Engineer: The target is a general stress protein from Bacteroidota, possibly just one domain of it. Its sequence is: MNWKKLSTMEDLQSAIEESHQTPVGLFKHSTRCSISATAKDRLERNWSKIDGKISPYYLDLIAHRDISNAIQDTFGITHESPQFILLKNGKAVYHESHFGIQVSEIAEQI

The starting binder is a helical minibinder of 80 residues: DEEEEIRMYIREFAEAAEYLLRKARETKSPKRRRIYLEFAAFIIAFGEEAEEVEDAEEFRRFNEKIMKRLQKIIDILLNQ

Predicted structure:
Amino acid sequence: MNWKKLSTMEDLQSAIEESHQTPVGLFKHSTRCSISATAKDRLERNWSKIDGKISPYYLDLIAHRDISNAIQDTFGITHESPQFILLKNGKAVYHESHFGIQVSEIAEQI
Amino acid sequence: DEEEEIRMYIREFAEAAEYLLRKARETKSPKRRRIYLEFAAFIIAFGEEAEEVEDAEEFRRFNEKIMKRLQKIIDILLNQ
């Protein structure tokens, strides 16, 4: 699994534009926190089930609070950590947080 | 900032417990409700232990120690 990194506001805009061609997953996490690390590990271990069907991006919430705020403002989804948001055609069509982040549920949204 | 990392860790545990309690209230399945409540109890206990750790290095060791346990509990309780 190869994460794309959201490091700038331009990266977020590019991910939104990409969602018109391929579904985009935005994964927000607090690096080195055990809940976020567990969620990331579960996504990575199970990602082969949807590999090539979703373009995965990750956001370091400690380093990039401005991008997290922009995601909330753009899509109207209350911030949570960790959080997974699925974009299609520039719109958030699914989101889940904490222990609810499961590849099996994400696969149902494709 | 080590203090910010500890605050984020504690906040994530508190939010995770609140999430599980919400799922327990929402489900119509008595079996799933019990699982959510039991998992919430584990998360609360881990969070209380974390609050007693005062040194940032000890806190990182605590976090690493429980990560495997947390993953196993999650696999058993949520992916049945």
């Amino acid at each position: 699994m190869n994460w794309k990194k959201l490091s700038t506001m331009e990266d977020l805009q590019s991910a939104i534009e990409e969602s018109h061609q391929t579904p985009v997953g935005l994964f927000k996490h607090s690096t080195r926190c055990s809940i976020s690390a567990t969620a990331k590990d579960r996504l990575e271990r199970n990602w082969s089930k949807i590999d090539g069907k979703i373009s995965p991006y990750y956001l370091d919430l400690i380093a990039h609070r401005d991008i997290s705020n922009a995601i909330q403002d753009t899509f109207g989804i209350t911030h949570e950590s960790p959080q997974f948001i699925l974009l299609k055609n520039g719109k958030a069509v699914y989101h889940e947080s904490h222990f609810g982040i499961q590849v099996s549920e994400i696969a149902e949204q494709i | 900032d080590e203090e910010e990392e500890i605050r984020m860790y504690i906040r994530e545990f508190a939010e995770a417990a609140e999430y599980l309690l919400r799922k327990a209230r929402e489900t119509k399945s008595p079996k799933r409700r019990r699982i959510y409540l039991e998992f919430a109890a584990f998360i609360i206990a881990f969070g209380e232990e974390a609050e007693e750790v005062e040194d940032a290095e000890e806190f990182r060791r605590f976090n690493e120690k429980i990560m495997k346990r947390l993953q196993k509990i999650i696999d058993i309780l949520l992916n049945q």

Where on the target does it sit?

Analyst: Its three helices cover a site that includes the target's S30 to C33 loop, the helix running from S34 through R45, and a loop carrying H98, F99 and G100. The target's I62, S81 and E96 also take part. All structures here are computed, and every effect on binding is a judgement drawn from those predictions, with nothing measured.

Engineer: Each step alters the template, the best binder so far. How would you describe the impact of A16→L?

Analyst: Negative, by the prediction. A16, in helix 1, rests against the target's F99, and with leucine there is no reliable model of the complex. The space beside that ring may be too tight for a larger side chain, so alanine stays.

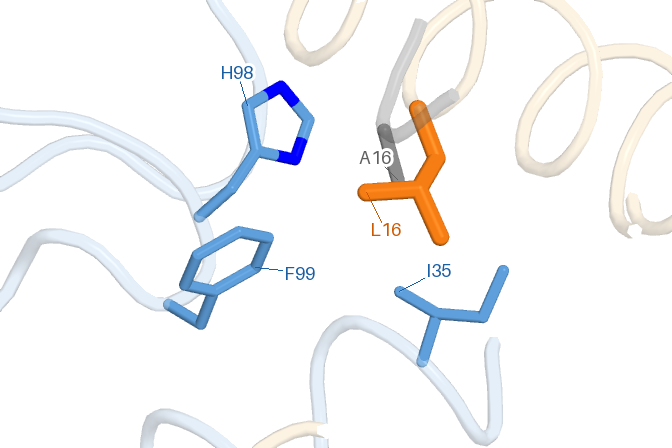
A16→L near the target's I35, H98 and F99, with the old side chain gray, the new one orange and target residues blue. Throughout, dashed lines are the polar contacts of just the one model drawn; a bond that most other predictions lack is treated as absent in the text.

Engineer: How would binding shift if the binder took on R32→L?

Analyst: It is predicted to weaken, so the template stands. The binder's R32, in helix 2, has no regular partner on the target, yet leucine leaves the docking uncertain. The contacts don't explain this.

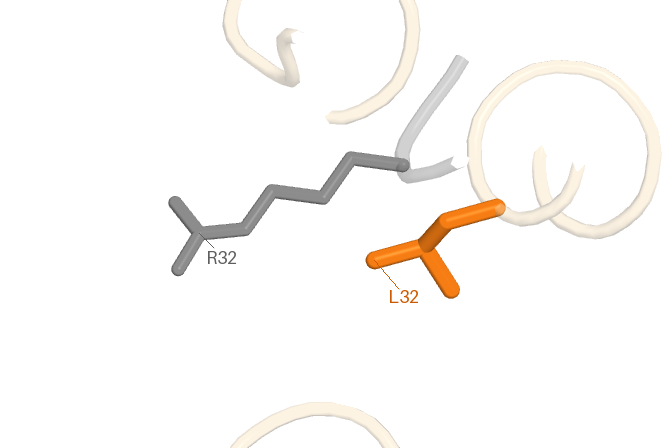
The binder's R32→L laid onto the earlier pose, with no target residue close enough to draw.

Engineer: Does L20→W compromise binding relative to the template?

Analyst: Yes, in the prediction it does, and leucine remains. L20, in helix 1, lies against the target's F99, while the tryptophan variant finds no dependable placement. Both residues are hydrophobic, so the bulk of the indole is the likely trouble.

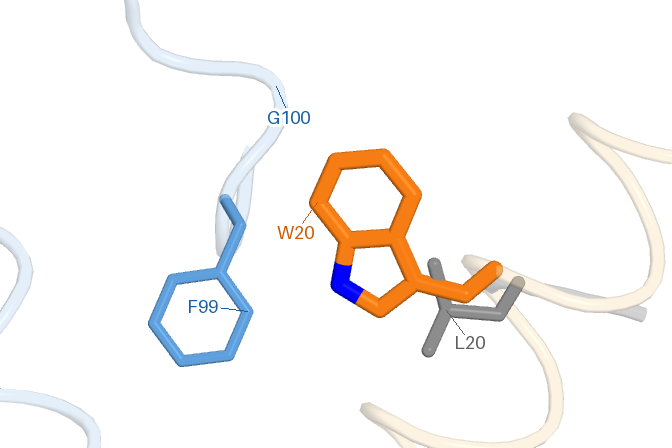
L20→W beside the target's F99 and G100.

Engineer: How is the thermodynamic favourability of binding affected by Y19→W?

Analyst: It is predicted to rise, making this the template. Y19, in helix 1, touches the target's H98 and F99 and hydrogen bonds to E96 and the G100 backbone. Tryptophan keeps the E96 bond, trades the other for one to the S97 backbone, and lies along the target from S97 to G100. Its broader ring probably covers this stretch better. The binder's M8 also reaches the target's I62.

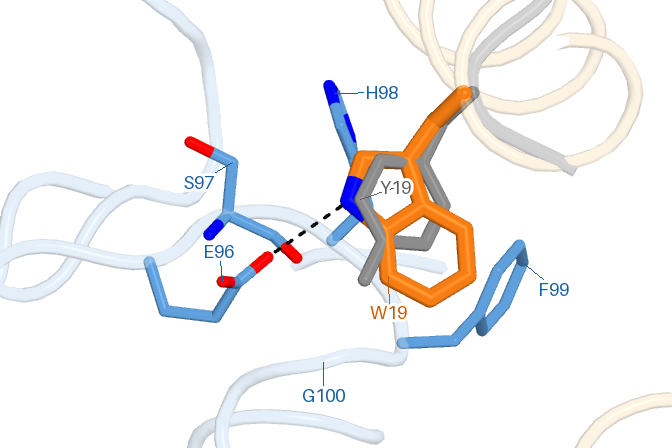
Y19→W with the target's E96, S97, H98, F99 and G100.

Engineer: What impact does E12→R have?

Analyst: A strongly negative one in the model, so glutamate stays. E12, in helix 1, hydrogen bonds to the target's S30, S36 and S81 and to the S36 backbone. With arginine, no credible complex emerges. A carboxylate suits this cluster of donors, whereas arginine is longer, positive and itself a donor.

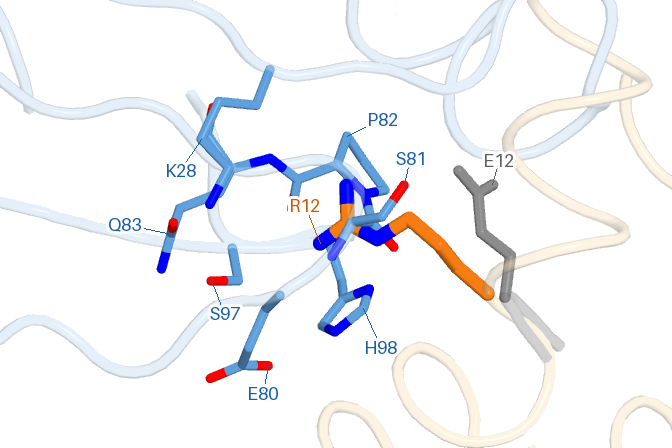
E12→R laid onto the earlier pose, near the target's K28, E80, S81, P82 and H98.

Engineer: How would binding shift with I43→V?

Analyst: It is expected to stay about level, and the template keeps isoleucine. Either residue reaches the target's F99 from helix 2, so the extra carbon appears to add little.

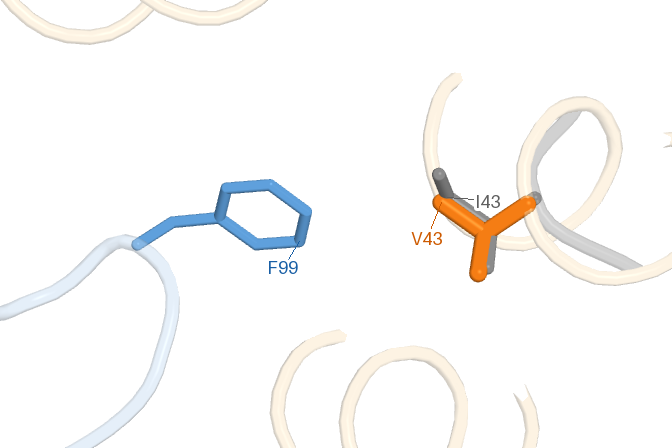
I43→V next to the target's F99.

Engineer: Does I73→M compromise binding?

Analyst: No, it's a predicted improvement and joins the template. Neither residue at this helix 3 position makes lasting contact with the target. An effect on the binder's own packing is possible, but the contacts offer no explanation.

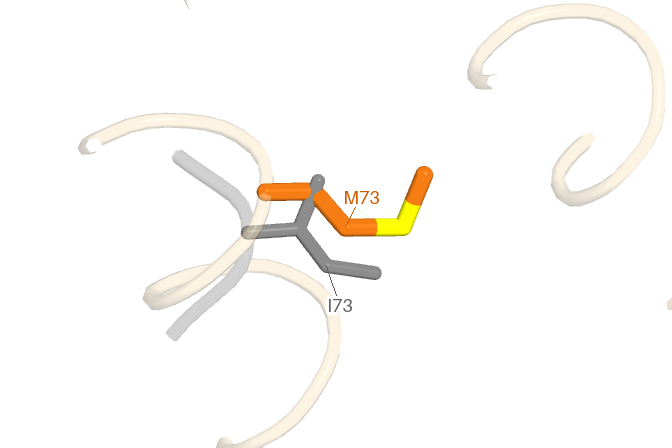
I73→M, with no target residue near enough to be shown.

Engineer: What happens to the favourability of binding with Y9→E/A16→L?

Analyst: Its computed favourability falls sharply, and neither substitution is kept. In helix 1, Y9 leans on the target's R32 and C33, while glutamate touches C33 and hydrogen bonds to S34. L16 adds the target's I35 to alanine's contacts with H98 and F99. However, the binder's E5, M8 and E12 lose their packing against the target's I62, L61 and I35, respectively, which suggests the helix is displaced. Leucine is also unfavourable alone in the first step, so the loss cannot be pinned on glutamate.

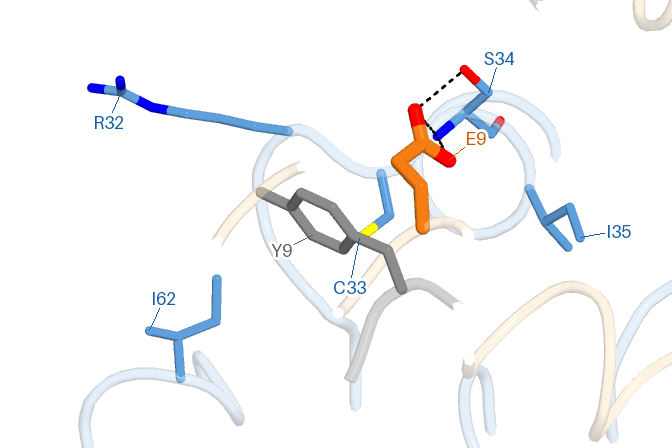
Y9→E among the target's R32, C33, S34, I35 and I62.

Engineer: How would you describe the impact of L77→V?

Analyst: The prediction is negative, so leucine stays. L77 reaches from helix 3 to the target's F99, and valine loses that contact, presumably because it is too short. A new contact between the binder's I66 and the target's S34 does not make up the difference.

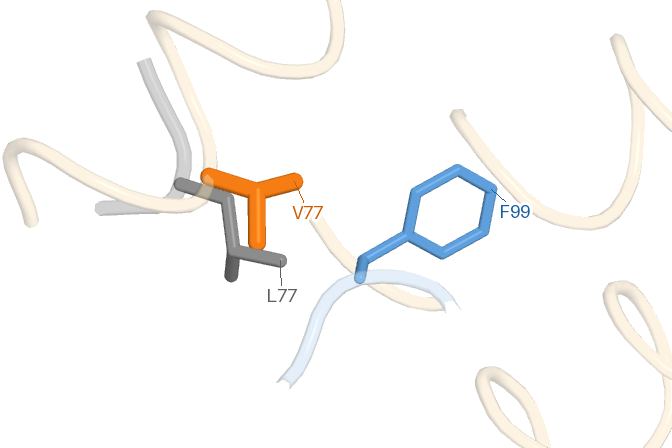
L77→V and the target's F99.

Engineer: How would binding shift if the binder took on F13→P/L77→Y?

Analyst: It is predicted to weaken greatly, and the pair is dropped. In the template, F13 meets the target's I35 and L77 meets its F99, but the variant has no trustworthy bound arrangement. Proline could disrupt helix 1 and tyrosine could crowd F99, though their effects can't be separated.

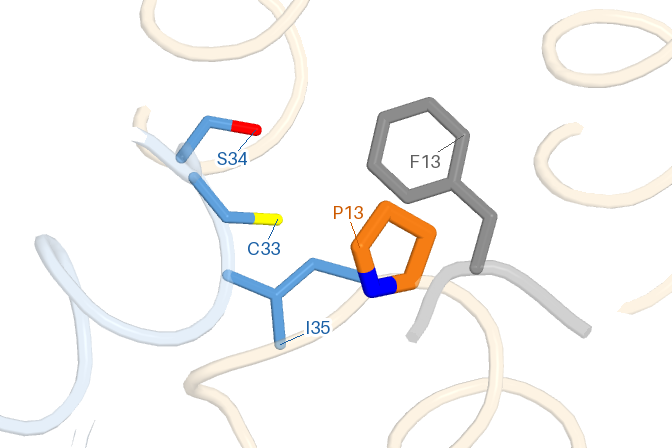
F13→P laid onto the earlier pose, by the target's C33, S34 and I35.

Engineer: Does F39→M/L70→A compromise binding?

Analyst: Yes, severely in the model, so the template is unchanged. F39, in helix 2, contacts the target's F99, and L70, in helix 3, sits against its S34, I35 and T38. With both replaced, the binder's placement becomes unreliable. Losing a ring and most of a leucine plausibly hollows out the hydrophobic contact, but either could be responsible.

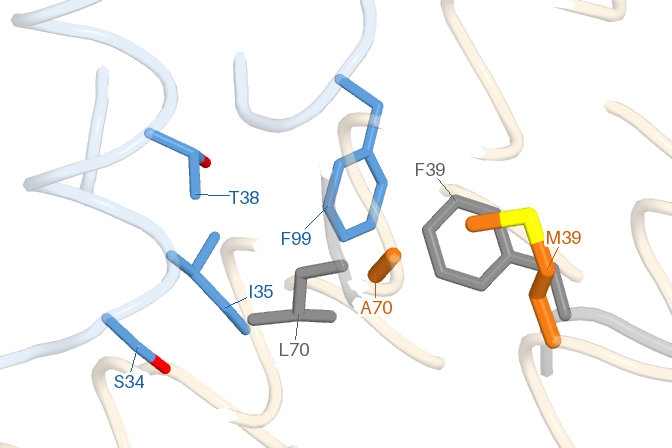
L70→A/F39→M laid onto the earlier pose, with the target's S34, I35, T38 and F99.

Engineer: How does Y9→T affect the favourability of binding?

Analyst: It goes up in the prediction, and threonine enters the template. It keeps tyrosine's contact with the target's C33 and gives up the one with R32. Elsewhere, the binder's E5 meets the target's R32, L70 reaches F99 and Q71 hydrogen bonds to R42, while M8, E12 and A16 each lose some packing. A compact, uncharged side chain may let the binder settle differently against the loop.

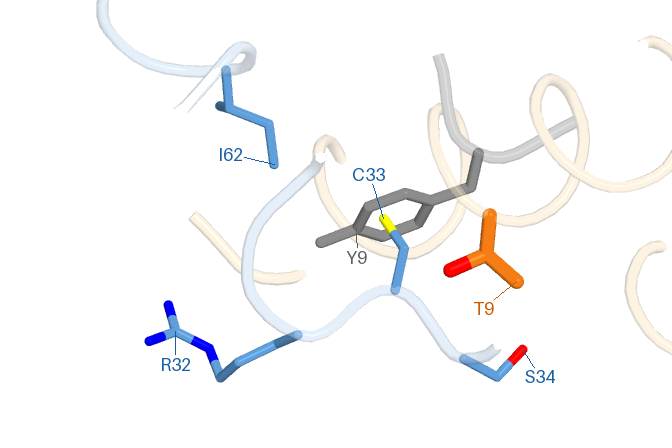
Y9→T near the target's R32, C33, S34 and I62.

Engineer: What is the impact of Q71→D?

Analyst: Positive, as modelled, and it is carried forward. Q71, in helix 3, touches the target's T38 and hydrogen bonds to D41 and R42. Aspartate forms salt bridges with the target's R42 and R45, and its backbone hydrogen bonds to R42. Pairing with the arginines apparently outweighs the repulsion from the target's nearby D41.

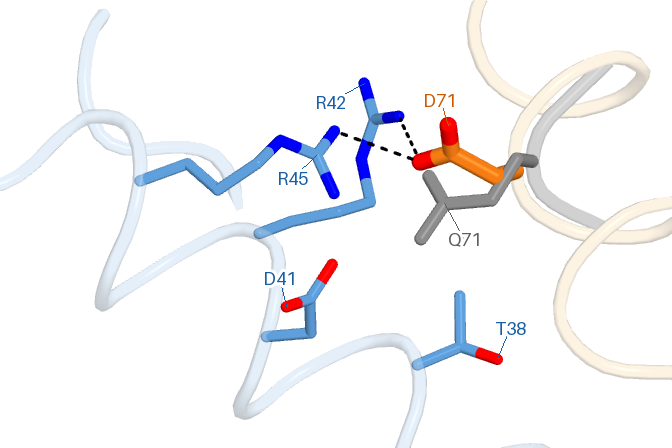
Q71→D with the target's T38, D41, R42 and R45.

Engineer: How would binding shift with E15→L/A16→Y?

Analyst: A large weakening is predicted, so both are discarded. In helix 1, E15 only grazes the target's S81 and H98, while A16 sits against its F99. The variant yields no convincing complex. Crowding at position 16 would fit the leucine results, although E15→L may contribute.

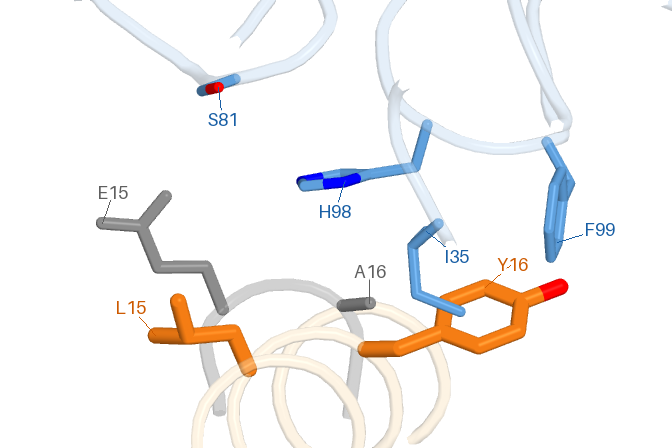
A16→Y/E15→L near the target's I35, S81, H98 and F99.

Engineer: Does A56→E/D75→E compromise binding?

Analyst: No, the pair is predicted to improve it and becomes part of the template. Both sit in helix 3. A56 has no steady partner, whereas glutamate just brushes the target's R32. E75 preserves aspartate's salt bridge to the target's R42, and the binder's F39 loses touch with F99. Added charge attraction or a better reach might help, but neither substitution can take the credit alone.

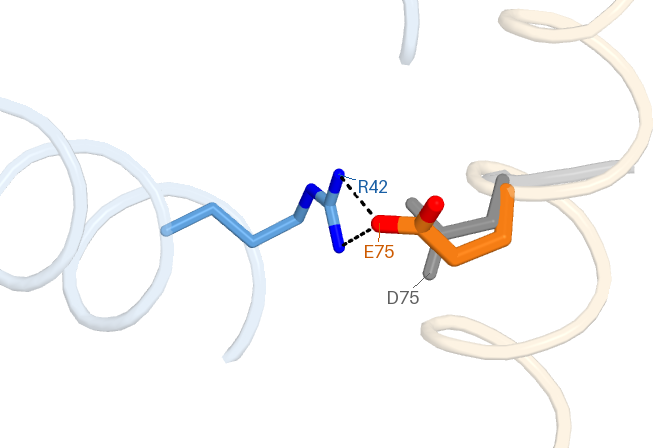
D75→E beside the target's R42.

Engineer: How is the favourability of binding affected by I43→L/I66→T?

Analyst: It is computed to increase, and the template takes both. Leucine maintains isoleucine's contact with the target's F99. In helix 3, I66 merely rests against the target's S34, while threonine hydrogen bonds to it. A hydroxyl is a natural partner for serine, though the gain belongs to the pair. It comes despite the binder's W19 losing its bond to the target's E96.

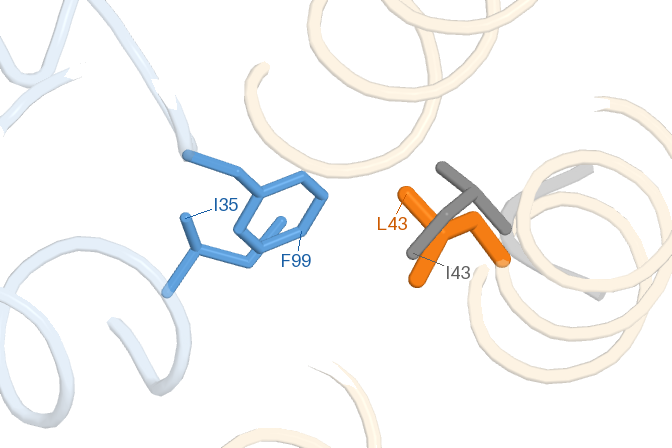
I43→L with the target's I35 and F99.

Engineer: How would you describe the impact of T9→V?

Analyst: Negligible, by the prediction, so threonine stays. Valine has a similar shape and also touches the target's C33, suggesting the hydroxyl matters little. Other contacts reshuffle. For example, the binder's W19 regains its bond to the target's E96, while E12 loses its bond to S30 but packs against C33 and P82.

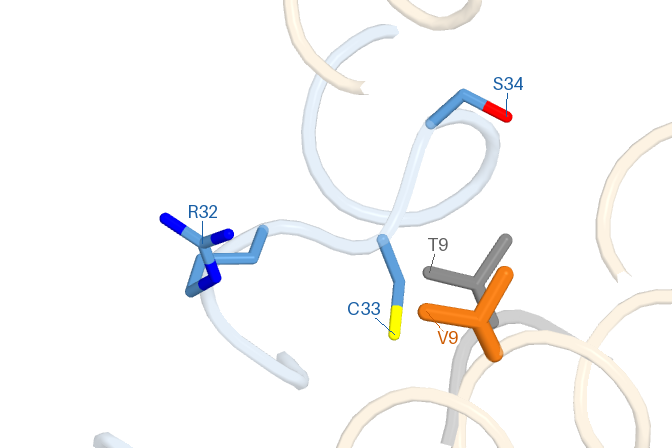
T9→V near the target's R32, C33 and S34.

Engineer: Which design comes out best overall?

Analyst: The one carrying Y9→T/Y19→W/I43→L/A56→E/I66→T/Q71→D/I73→M/D75→E. It is predicted to bind far better than the start, and its interface is modelled with confidence. Its sequence is: DEEEEIRMTIREFAEAAEWLLRKARETKSPKRRRIYLEFAAFLIAFGEEAEEVEDEEEFRRFNEKTMKRLDKMIEILLNQ

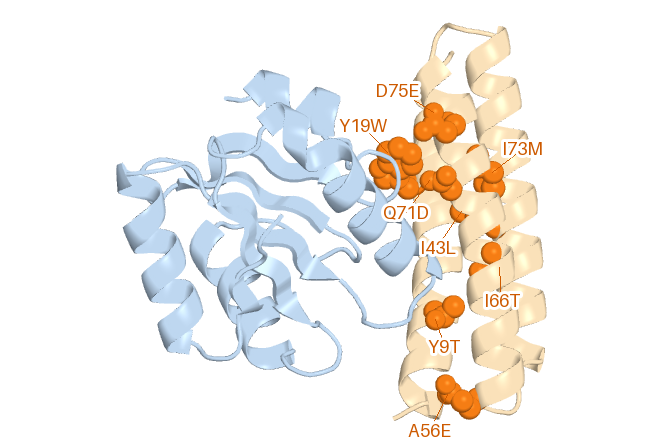
The whole final complex, with the target pale blue, the binder pale orange and side chains that differ from the start as orange spheres.

Engineer: What does this target want from a binder?

Analyst: The predictions favour a close hydrophobic fit around the target's F99, supplied by the binder's A16, W19, L20, L43, L70 and I74, with F13 and L70 covering the target's I35. Size matters by position: small at 16, leucine over tryptophan at 20, a broad ring at 19, and leucine over valine at 77. Position 43 appears to tolerate several aliphatic residues.

For the polar surface, they favour glutamate at binder position 12, facing the target's S30, S36 and S81, and compact threonine or valine at 9, against C33. The best design also offers T66 to the target's S34, acidic D71 and E75 to the patch formed by R42 and R45, and E5 and E56 to the target's R32. Among those, only D71 is assessed alone. The binder's R32 and M73 are preferred too, for reasons the contacts don't reveal.

The changes to avoid, on these predictions, are arginine at 12, added bulk at 16 or 20, and shortening at 77. Proline at 13 and trimming of 39 and 70 are also suspect, though that evidence comes only from paired substitutions.